# Tuning an antibody Fv against a HAD family hydrolase

The target is a haloacid dehalogenase (HAD) family hydrolase from Mycobacteriaceae. The site is built largely from loops and strands, and it combines acidic patches, a run of glycines and several exposed hydrophobic side chains.

Target sequence: MKTVTIAFDVDGTLRDNTITDAYVANERIRTLLITLAGMKNTRIMVWSGGGEGYARRAADAMGIVKYVDVYADKGYGGYDAEGRPIFHTDLLPDIAFDDIEECELGALNLIVDEKGFTPGYVPPGDRPSRT

Starting Fv: VH: EVKLEESGGGLVQPGGSMKLSCATSGFEFDIVVFDWVRQSPEKGLEWVAEINTEKNKGATYYAESVKGRFTISRDDSKRRVYLQMNTLRAEDTGIYYCTGRLYDKPELAYWGQGTLVTVSA VL: DVVMTQTPLSLPVSLGNQASISCRSSQSLLVGRSTNILHWYLQKPGQSPKLLIYKASKRFSGVPDRFSGSGSGTDFTLKISRVEAEDLGVYFCSQSLRRPITFGSGTKLEIK

The two are predicted to dock like this:
């Protein structure tokens, strides 16, 4: 049975999108990571353009180290001439969770916002009245 | 609490030199890109310089108006950012802000309170 | 360099009314399908600029929901649905897609 590698970006995906050292977790994505870590033939990877060391520190701060199999560097290299982010990595996870739409580093890519929803999603309880 | 605190501004004559410092706390210094931005009544907000993380080789970039005269640097062990300003001109007068942003985010998310630089005879 | 043009330069408004500020860029700020590298800052009197809206429409942490941003490409709008006294100051748009990072000249929001 082939192992499915599922990658989670740190900033804006597993945690808030701030520079603080408070590491406020995106609880929906953190819970998803924990749930998927319990599945057979699954490898959990946490990675960051800030580097492998930062990815490991963030996972520790958010209490998820025991669920993570691999820490990696996304190889962030700035922006290209069209303004798209450059990532120098040979890793190709099967599924990648990320908040950056242009960051298509997995075979399947799931783009999430800082609350763990599809960007632009409004939960039913928060929708404005129909008028 | 994210804190950026500029110091080192003051009065200087044209052609003189000055070194600004930015003391930082409350965040992981090694993942932050820093920019200097200045503000004057004549030109408004004007980007001056950028310094990337050590992971990205500390790459630096400068506004054309300051290239060759200003040098941005960082000291990760001291958690400080610096701007060495040489051959100062009257048009360099303004409030200088130290700013911080995550390595892969384009927005200048955090700003210090600024330090005033006055270049006058 | 990307030129950022704001209108109006001065915007008197009554408390509780809506305010709308326009920003135009000399080059498209759109990346990919929907990401615009356009940001809004507020500088209150005696303070440094503070980030309000990033990537055209996303509110920064702690920013009230009466602030909203919209637009794509070269034309962008910041709206304040119900102006409060603490909203007074100078609003700047900025692009950071291309170096040098550039800013609009500012819109001063004043009580009418």
């Amino acid at each position: 049975m082939k192992t499915v590698t599922i990658a989670f970006d740190v900033d804006g995906t597993l945690r808030d999108n701030t520079i603080t050292d408070a590491y406020v977790a995106n609880e929906r994505i953190r819970t998803l990571l924990i749930t998927l870590a319990g599945m057979k033939n699954t490898r959990i990877m946490v990675w960051s353009g800030g580097g492998e060391g930062y990815a490991r520190r963030a996972a520790d701060a958010m209490g998820i180290v025991k669920y993570v199999d691999v820490y990696a560097d996304k190889g962030y290299g700035g922006y290209d001439a069209e303004g798209r982010p450059i990532f120098h990595t040979d890793l190709l996870p099967d599924i990648a969770f990320d908040d950056i739409e242009e960051c298509e580093l997995g075979a399947l890519n799931l783009i999430v916002d800082e609350k763990g929803f599809t960007p632009g999603y409004v939960p039913p309880g928060d929708r404005p009245s129909r008028t | 609490e994210v804190k950026l605190e500029e110091s080192g501004g003051g009065l200087v004559q044209p052609g003189g030199s000055m070194k600004l410092s930015c003391a930082t706390s409350g965040f992981e210094f090694d993942i932050v890109v820093f920019d200097w931005v200045r503000q004057s009544p004549e030109k408004g907000l004007e980007w001056v310089a950028e310094i990337n993380t050590e992971k990205n080789k500390g790459a630096t970039y400068y506004a054309e108006s300051v290239k060759g005269r200003f040098t941005i640097s960082r000291d990760d062990s001291k958690r400080r950012v610096y701007l060495q300003m040489n051959t100062l001109r009257a048009e360099d007068t303004g409030i200088y802000y130290c700013t911080g942003r995550l390595y892969d985010k384009p927005e200048l998310a955090y700003w210090g309170q600024g330090t005033l630089v006055t270049v006058s005879a | 360099d990307v030129v950022m043009t704001q209108t109006p330069l001065s915007l008197p408004v009554s408390l509780g009314n809506q305010a709308s500020i326009s920003c135009r860029s000399s080059q498209s700020l759109l990346v990919g399908r929907s990401t615009n590298i356009l940001h809004w800052y507020l500088q209150k009197p005696g303070q440094s600029p503070k980030l309000l809206i990033y990537k055209a429409s996303k509110r920064f942490s702690g920013v009230p929901d009466r602030f909203s941003g919209s637009g794509s490409g070269t034309d962008f709008t910041l709206k304040i649905s119900r102006v409060e006294a603490e909203d007074l100051g100078v609003y700047f748009c900025s692009q950071s897609l291309r170096r040098p990072i550039t800013f609009g000249s500012g819109t001063k929001l004043e009580i009418k």

Binder residues carry a VH or VL label, all others belong to the target, and numbering runs sequentially along each chain. Each mutant is compared with the baseline, the best design so far. The structures and binding effects are model predictions, so experiments might show something different.

## 1. VH I31->L / VL G32->L

Q: What happens with VH I31->L / VL G32->L, which puts leucines in CDR-H1 and CDR-L1?

A: The pair is predicted to weaken binding, so the starting Fv remains the baseline. VH L31 still rests on target Y54 and also reaches G50. VL L32 lies against target R84 and E102, where glycine only grazed E102. Elsewhere, hydrogen bonds shift and VH V2 loses target I19. Extra packing at the edited positions does not guarantee a better interface.

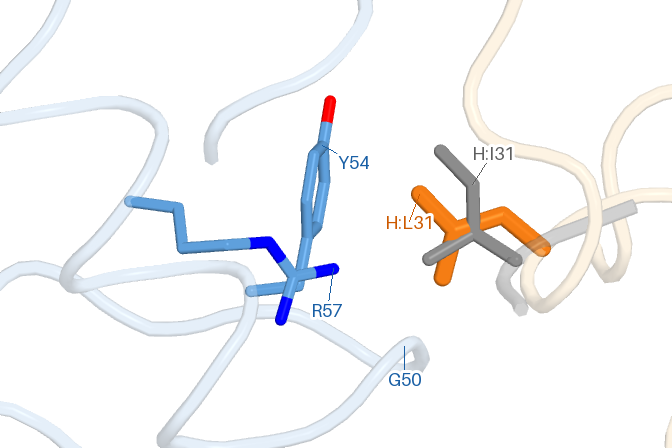
VH I31->L near target G50, Y54 and R57, with the old side chain gray, the new one orange and target residues blue. Dashes in these pictures mark polar contacts in a single prediction; the text goes by what most predictions agree on, which may be fewer bonds.

## 2. VL G32->S / VL S34->I

Q: How does CDR-L1 respond to VL G32->S / VL S34->I?

A: The edits are predicted to be neutral and are not kept. VL S32 gains a hydrogen bond to target E102, while VL I34 replaces the old serine's bond to E101 with packing. One hydroxyl arrives at this acidic patch as another leaves, so the effects may cancel.

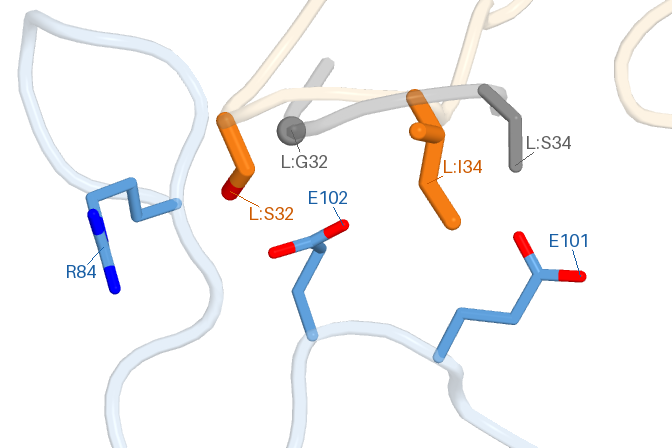
VL G32->S / VL S34->I beside target R84, E101 and E102.

## 3. VH F27->L / VH K55->N

Q: What follows from VH F27->L / VH K55->N, in CDR-H1 and CDR-H2?

A: This mutant is predicted to improve binding and becomes the baseline. VH L27 meets target I19, as phenylalanine did. VH N55 keeps the hydrogen bond to the G49 backbone and trades lysine's salt bridge with D73 for a hydrogen bond. Neighboring VH E28 gains a backbone hydrogen bond with I19, suggesting that the smaller leucine lets the loop settle, though either edit could be responsible.

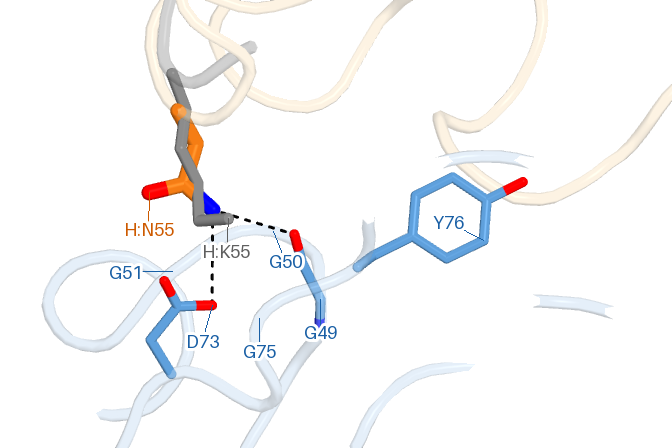
VH K55->N with target G49, G50, G51 and D73.

## 4. VH Y110->R

Q: What does VH Y110->R do at the end of CDR-H3?

A: Predicted binding is essentially unchanged, and tyrosine stays. Both side chains lie against target I19. Arginine's long hydrocarbon stem can probably stand in for the ring.

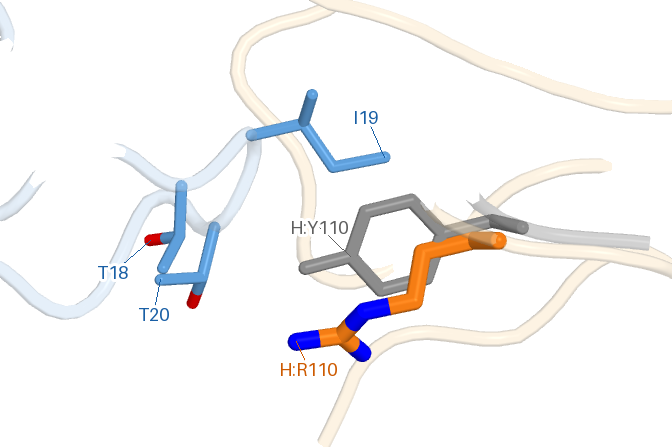
VH Y110->R next to target T18, I19 and T20.

## 5. VH D30->N / VL R98->K

Q: How does the conservative pair VH D30->N / VL R98->K, in CDR-H1 and CDR-L3, fare?

A: It is predicted to be neutral, leaving the baseline in place. VH N30 gives up the salt bridge with target R57. VL K98 loses arginine's hydrogen bond to the A81 backbone and finds no lasting partner. Neither original contact seems essential here.

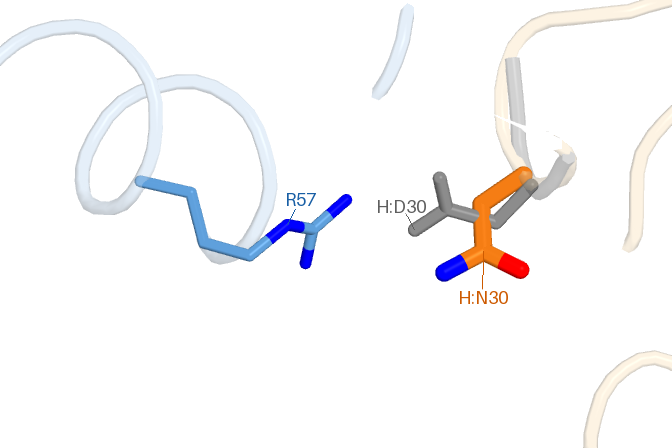
VH D30->N beside target R57.

## 6. VH K105->R

Q: What is the effect of VH K105->R, which reshapes a positive charge in CDR-H3?

A: Little change in binding is predicted, so lysine is retained. Arginine leaves the salt bridge with target D99 and instead rests against N17, hydrogen-bonding to it. The new interaction plausibly compensates for the old.

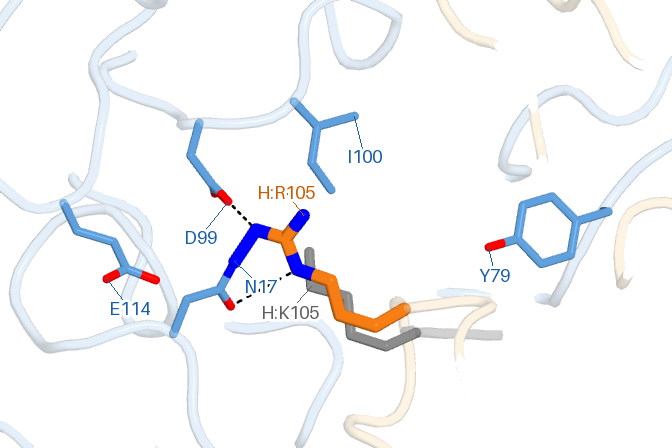
VH K105->R among target N17, D99 and I100.

## 7. VH L27->K / VH K105->A

Q: What if VH L27->K / VH K105->A adds a charge to CDR-H1 and removes one from CDR-H3?

A: The combination is predicted to impair binding and is dropped. VH K27 moves from target I19 to D21, and the backbone hydrogen bonds from flanking VH G26 and VH E28 disappear. VH A105 cannot replace the salt bridge with D99. Either the disturbed loop or the missing charge could explain the result.

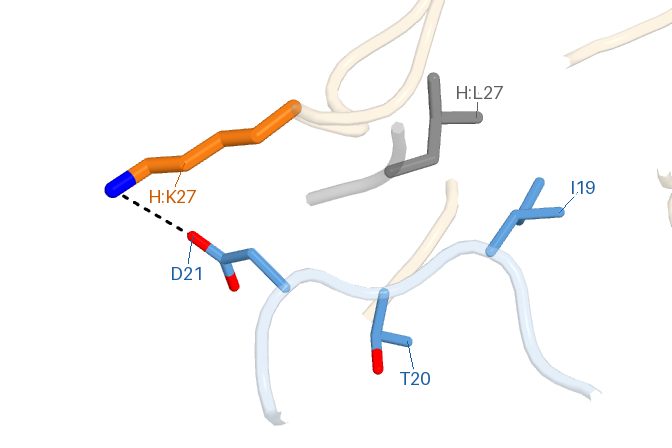
VH L27->K near target I19, T20 and D21.

## 8. VH L27->Y

Q: How does CDR-H1 take the aromatic edit VH L27->Y?

A: Tyrosine is predicted to be deleterious, so leucine stays. Both touch target I19, and the contacts offer no clear explanation. This single edit does show a preference for leucine over a larger, more polar ring, which is compatible with mutant 3.

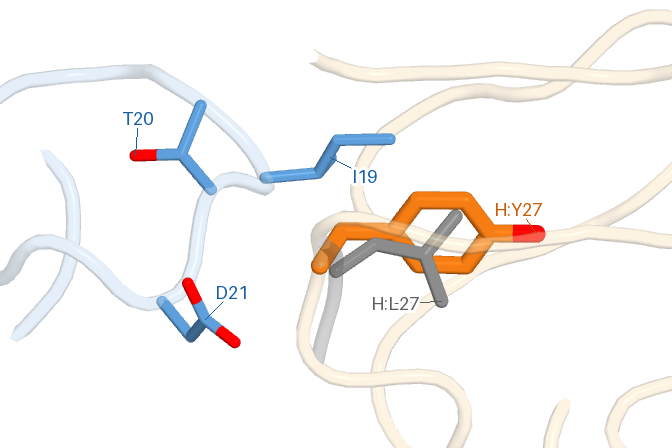
VH L27->Y alongside target I19, T20 and D21.

## 9. VH I31->P / VL V31->Y

Q: What comes of VH I31->P / VL V31->Y, in the first CDR of each chain?

A: Together they are predicted to weaken binding, and the baseline holds. VH P31 still touches target Y54. VL Y31 extends valine's contact with G83 to R84, P85 and E102 and hydrogen-bonds to the G83 backbone. Proline's rigidity or tyrosine's bulk may cost more than these contacts return.

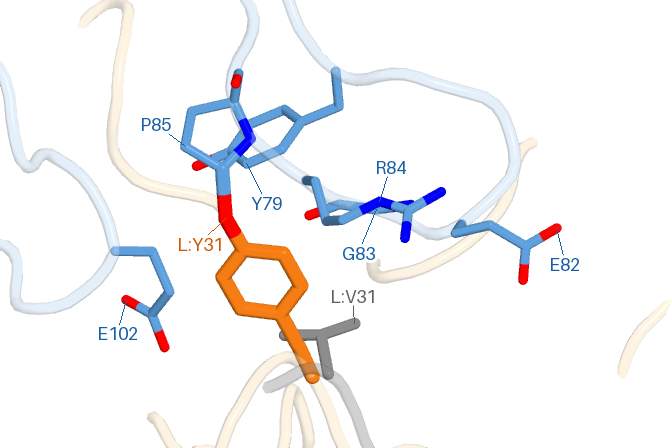
VL V31->Y with target G83, R84, P85 and E102.

## 10. VH Y103->H

Q: What happens when VH Y103->H swaps one ring for another in CDR-H3?

A: The edit is predicted to strengthen binding and enters the baseline. Tyrosine hydrogen-bonded to target S48 and the G49 backbone and leaned on Y76. Histidine stays against G49 and G50 but bonds to D11 and the G50 backbone. Nearby, VH L102 and VH K105 pick up N17. A compact ring that can donate and accept hydrogen bonds probably suits this polar, glycine-lined spot.

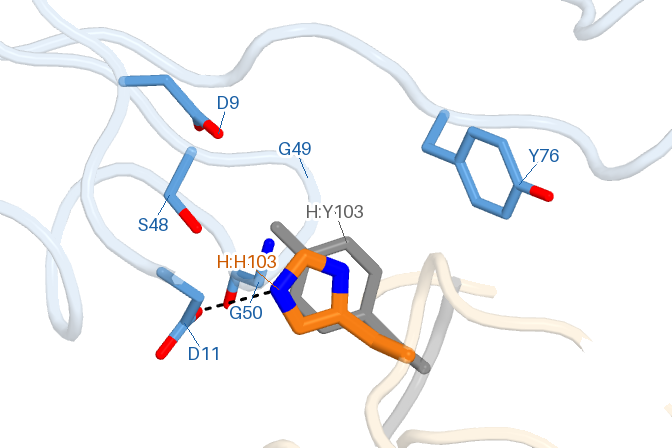
VH Y103->H among target D11, S48, G49, G50 and Y76.

## 11. VH H103->W / VH D104->P

Q: How do the adjacent CDR-H3 edits VH H103->W / VH D104->P behave?

A: They are predicted to impair binding severely and are discarded. VH W103 leans on target Y76, abandoning histidine's contacts with D11, G49 and G50. VH P104 keeps its packing on Y76 and I100 while removing a negative charge near D9. Any relief from repulsion seems outweighed, perhaps by the lost hydrogen bonds or a stiffened loop.

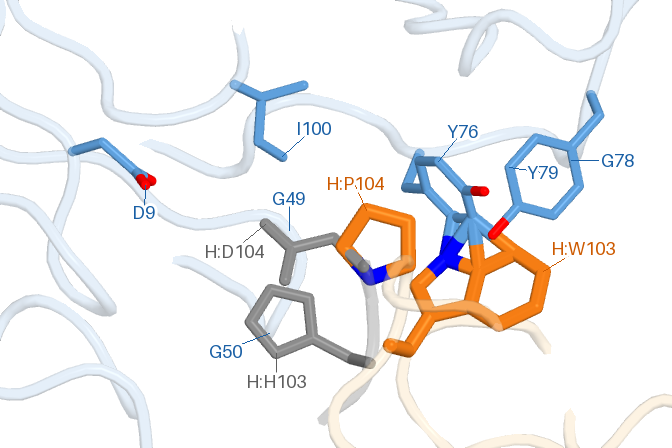
VH H103->W / VH D104->P near target D9, G49, G50, Y76 and I100.

## 12. VH P106->R / VL G32->V

Q: What results from VH P106->R / VL G32->V, in CDR-H3 and CDR-L1?

A: The pair is predicted to be beneficial, and both edits carry forward. VH R106 rests on target Y79, which proline scarcely reached. VL V32 packs against R84 and E102 and forms a backbone hydrogen bond with G83. VL S34 loses its bond to E101, but VL R33 now meets E101 and E102, and VL K55 forms a salt bridge with E102. The light chain may sit better on this acidic patch, although neither edit is tested alone.

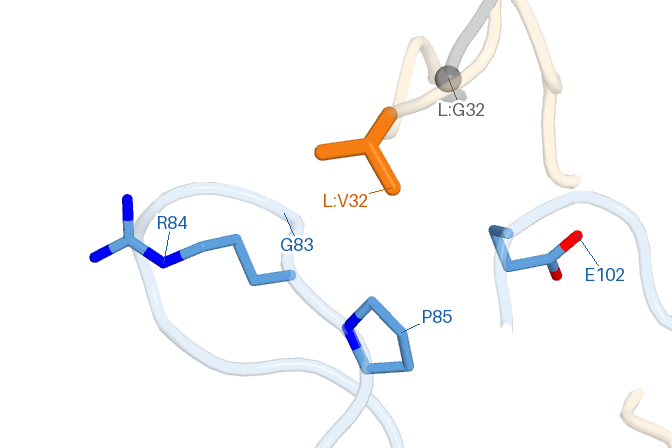
VL G32->V beside target G83, R84, P85 and E102.

## 13. VL R33->P

Q: What does VL R33->P do in CDR-L1?

A: The predicted effect is neutral, and arginine remains. Proline gives up the salt bridge with target E104 and most of the packing on E101 and E102. New hydrogen bonds from VH D104 to Y79 and from VH R106 to G83 may make up the difference.

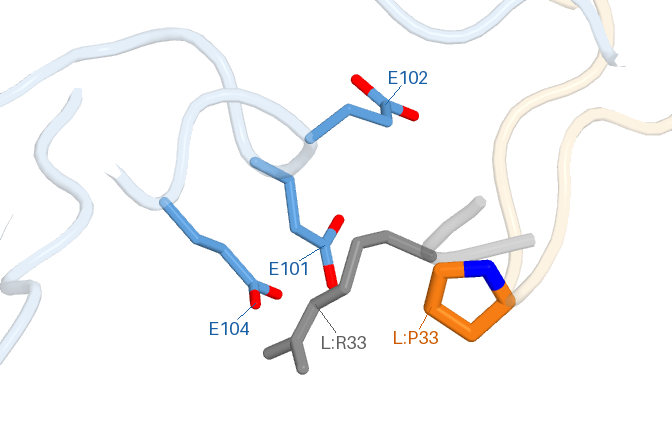
VL R33->P with target E101, E102 and E104.

## 14. VH L27->M / VH L102->Q

Q: What if VH L27->M / VH L102->Q replaces leucines in CDR-H1 and CDR-H3?

A: This is predicted to weaken binding, so both leucines stay. VH M27 preserves the contact with target I19. VH Q102 keeps T18 and I19 but loses D11 and N17, and VH H103 no longer bonds to D11. These losses point toward glutamine, without clearing methionine.

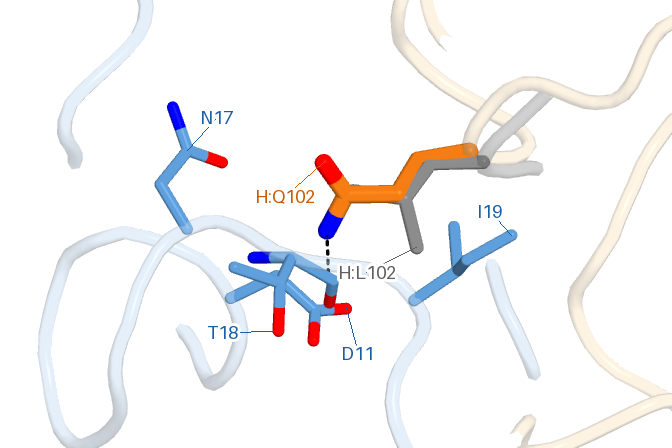
VH L102->Q near target D11, N17, T18 and I19.

## 15. VH I31->E

Q: How does VH I31->E, an added acid in CDR-H1, turn out?

A: It is predicted to be strongly deleterious, and isoleucine is kept. Glutamate still touches target Y54 and forms a salt bridge with R57, but VH D30 loses its own bridge to that arginine. With VH E28 also close by, the likely costs are crowded negative charges and a poorly hydrated carboxylate in place of a hydrophobic group.

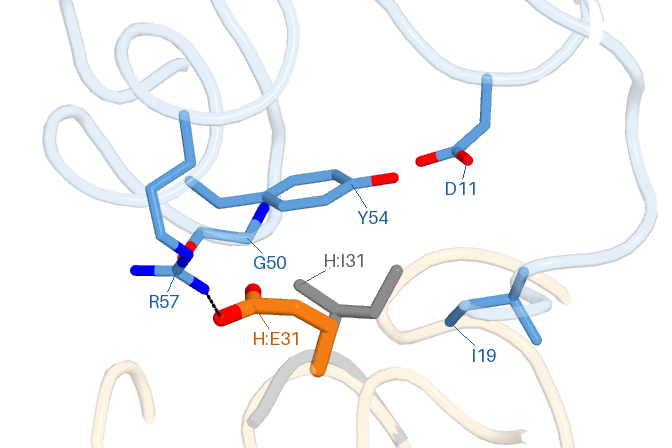
VH I31->E beside target G50, Y54 and R57.

## What the target wants

The best design is mutant 12, which is predicted to bind far better than the starting Fv. It carries VH F27->L / VH K55->N / VH Y103->H / VH P106->R / VL G32->V.

Final Fv: VH: EVKLEESGGGLVQPGGSMKLSCATSGLEFDIVVFDWVRQSPEKGLEWVAEINTENNKGATYYAESVKGRFTISRDDSKRRVYLQMNTLRAEDTGIYYCTGRLHDKRELAYWGQGTLVTVSA VL: DVVMTQTPLSLPVSLGNQASISCRSSQSLLVVRSTNILHWYLQKPGQSPKLLIYKASKRFSGVPDRFSGSGSGTDFTLKISRVEAEDLGVYFCSQSLRRPITFGSGTKLEIK

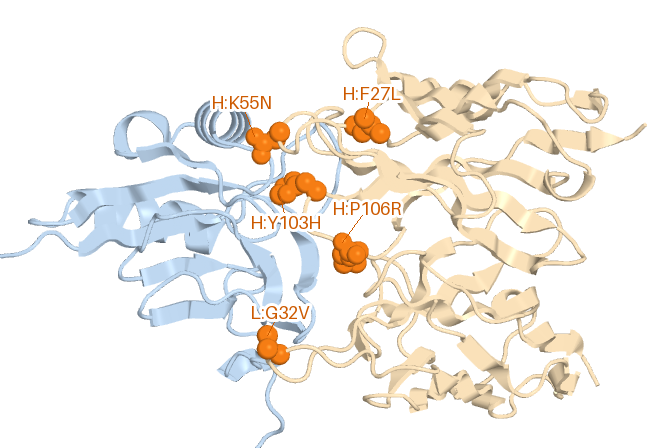
The final complex, with the target pale blue, the binder pale orange and side chains that differ from the start as orange spheres.

The predictions favor leucines at VH 27 and VH 102 around target I19, and isoleucine at VH 31 against Y54. Beside the target's glycine run, they favor compact hydrogen-bonding side chains: histidine at VH 103, the only gain traced to a single edit, and, less certainly, asparagine at VH 55. VH R106 on target Y79 and VL V32 against R84 and E102 are favored as a pair, with basic light-chain residues facing the acidic patch.

VH 30, VH 105, VH 110, VL 33 and VL 98 each tolerate at least one replacement, so a salt bridge or hydrogen bond alone does not mark a critical position. The predictions argue against tyrosine at VH 27, and most strongly against glutamate at VH 31 and the combination of tryptophan at VH 103 with proline at VH 104.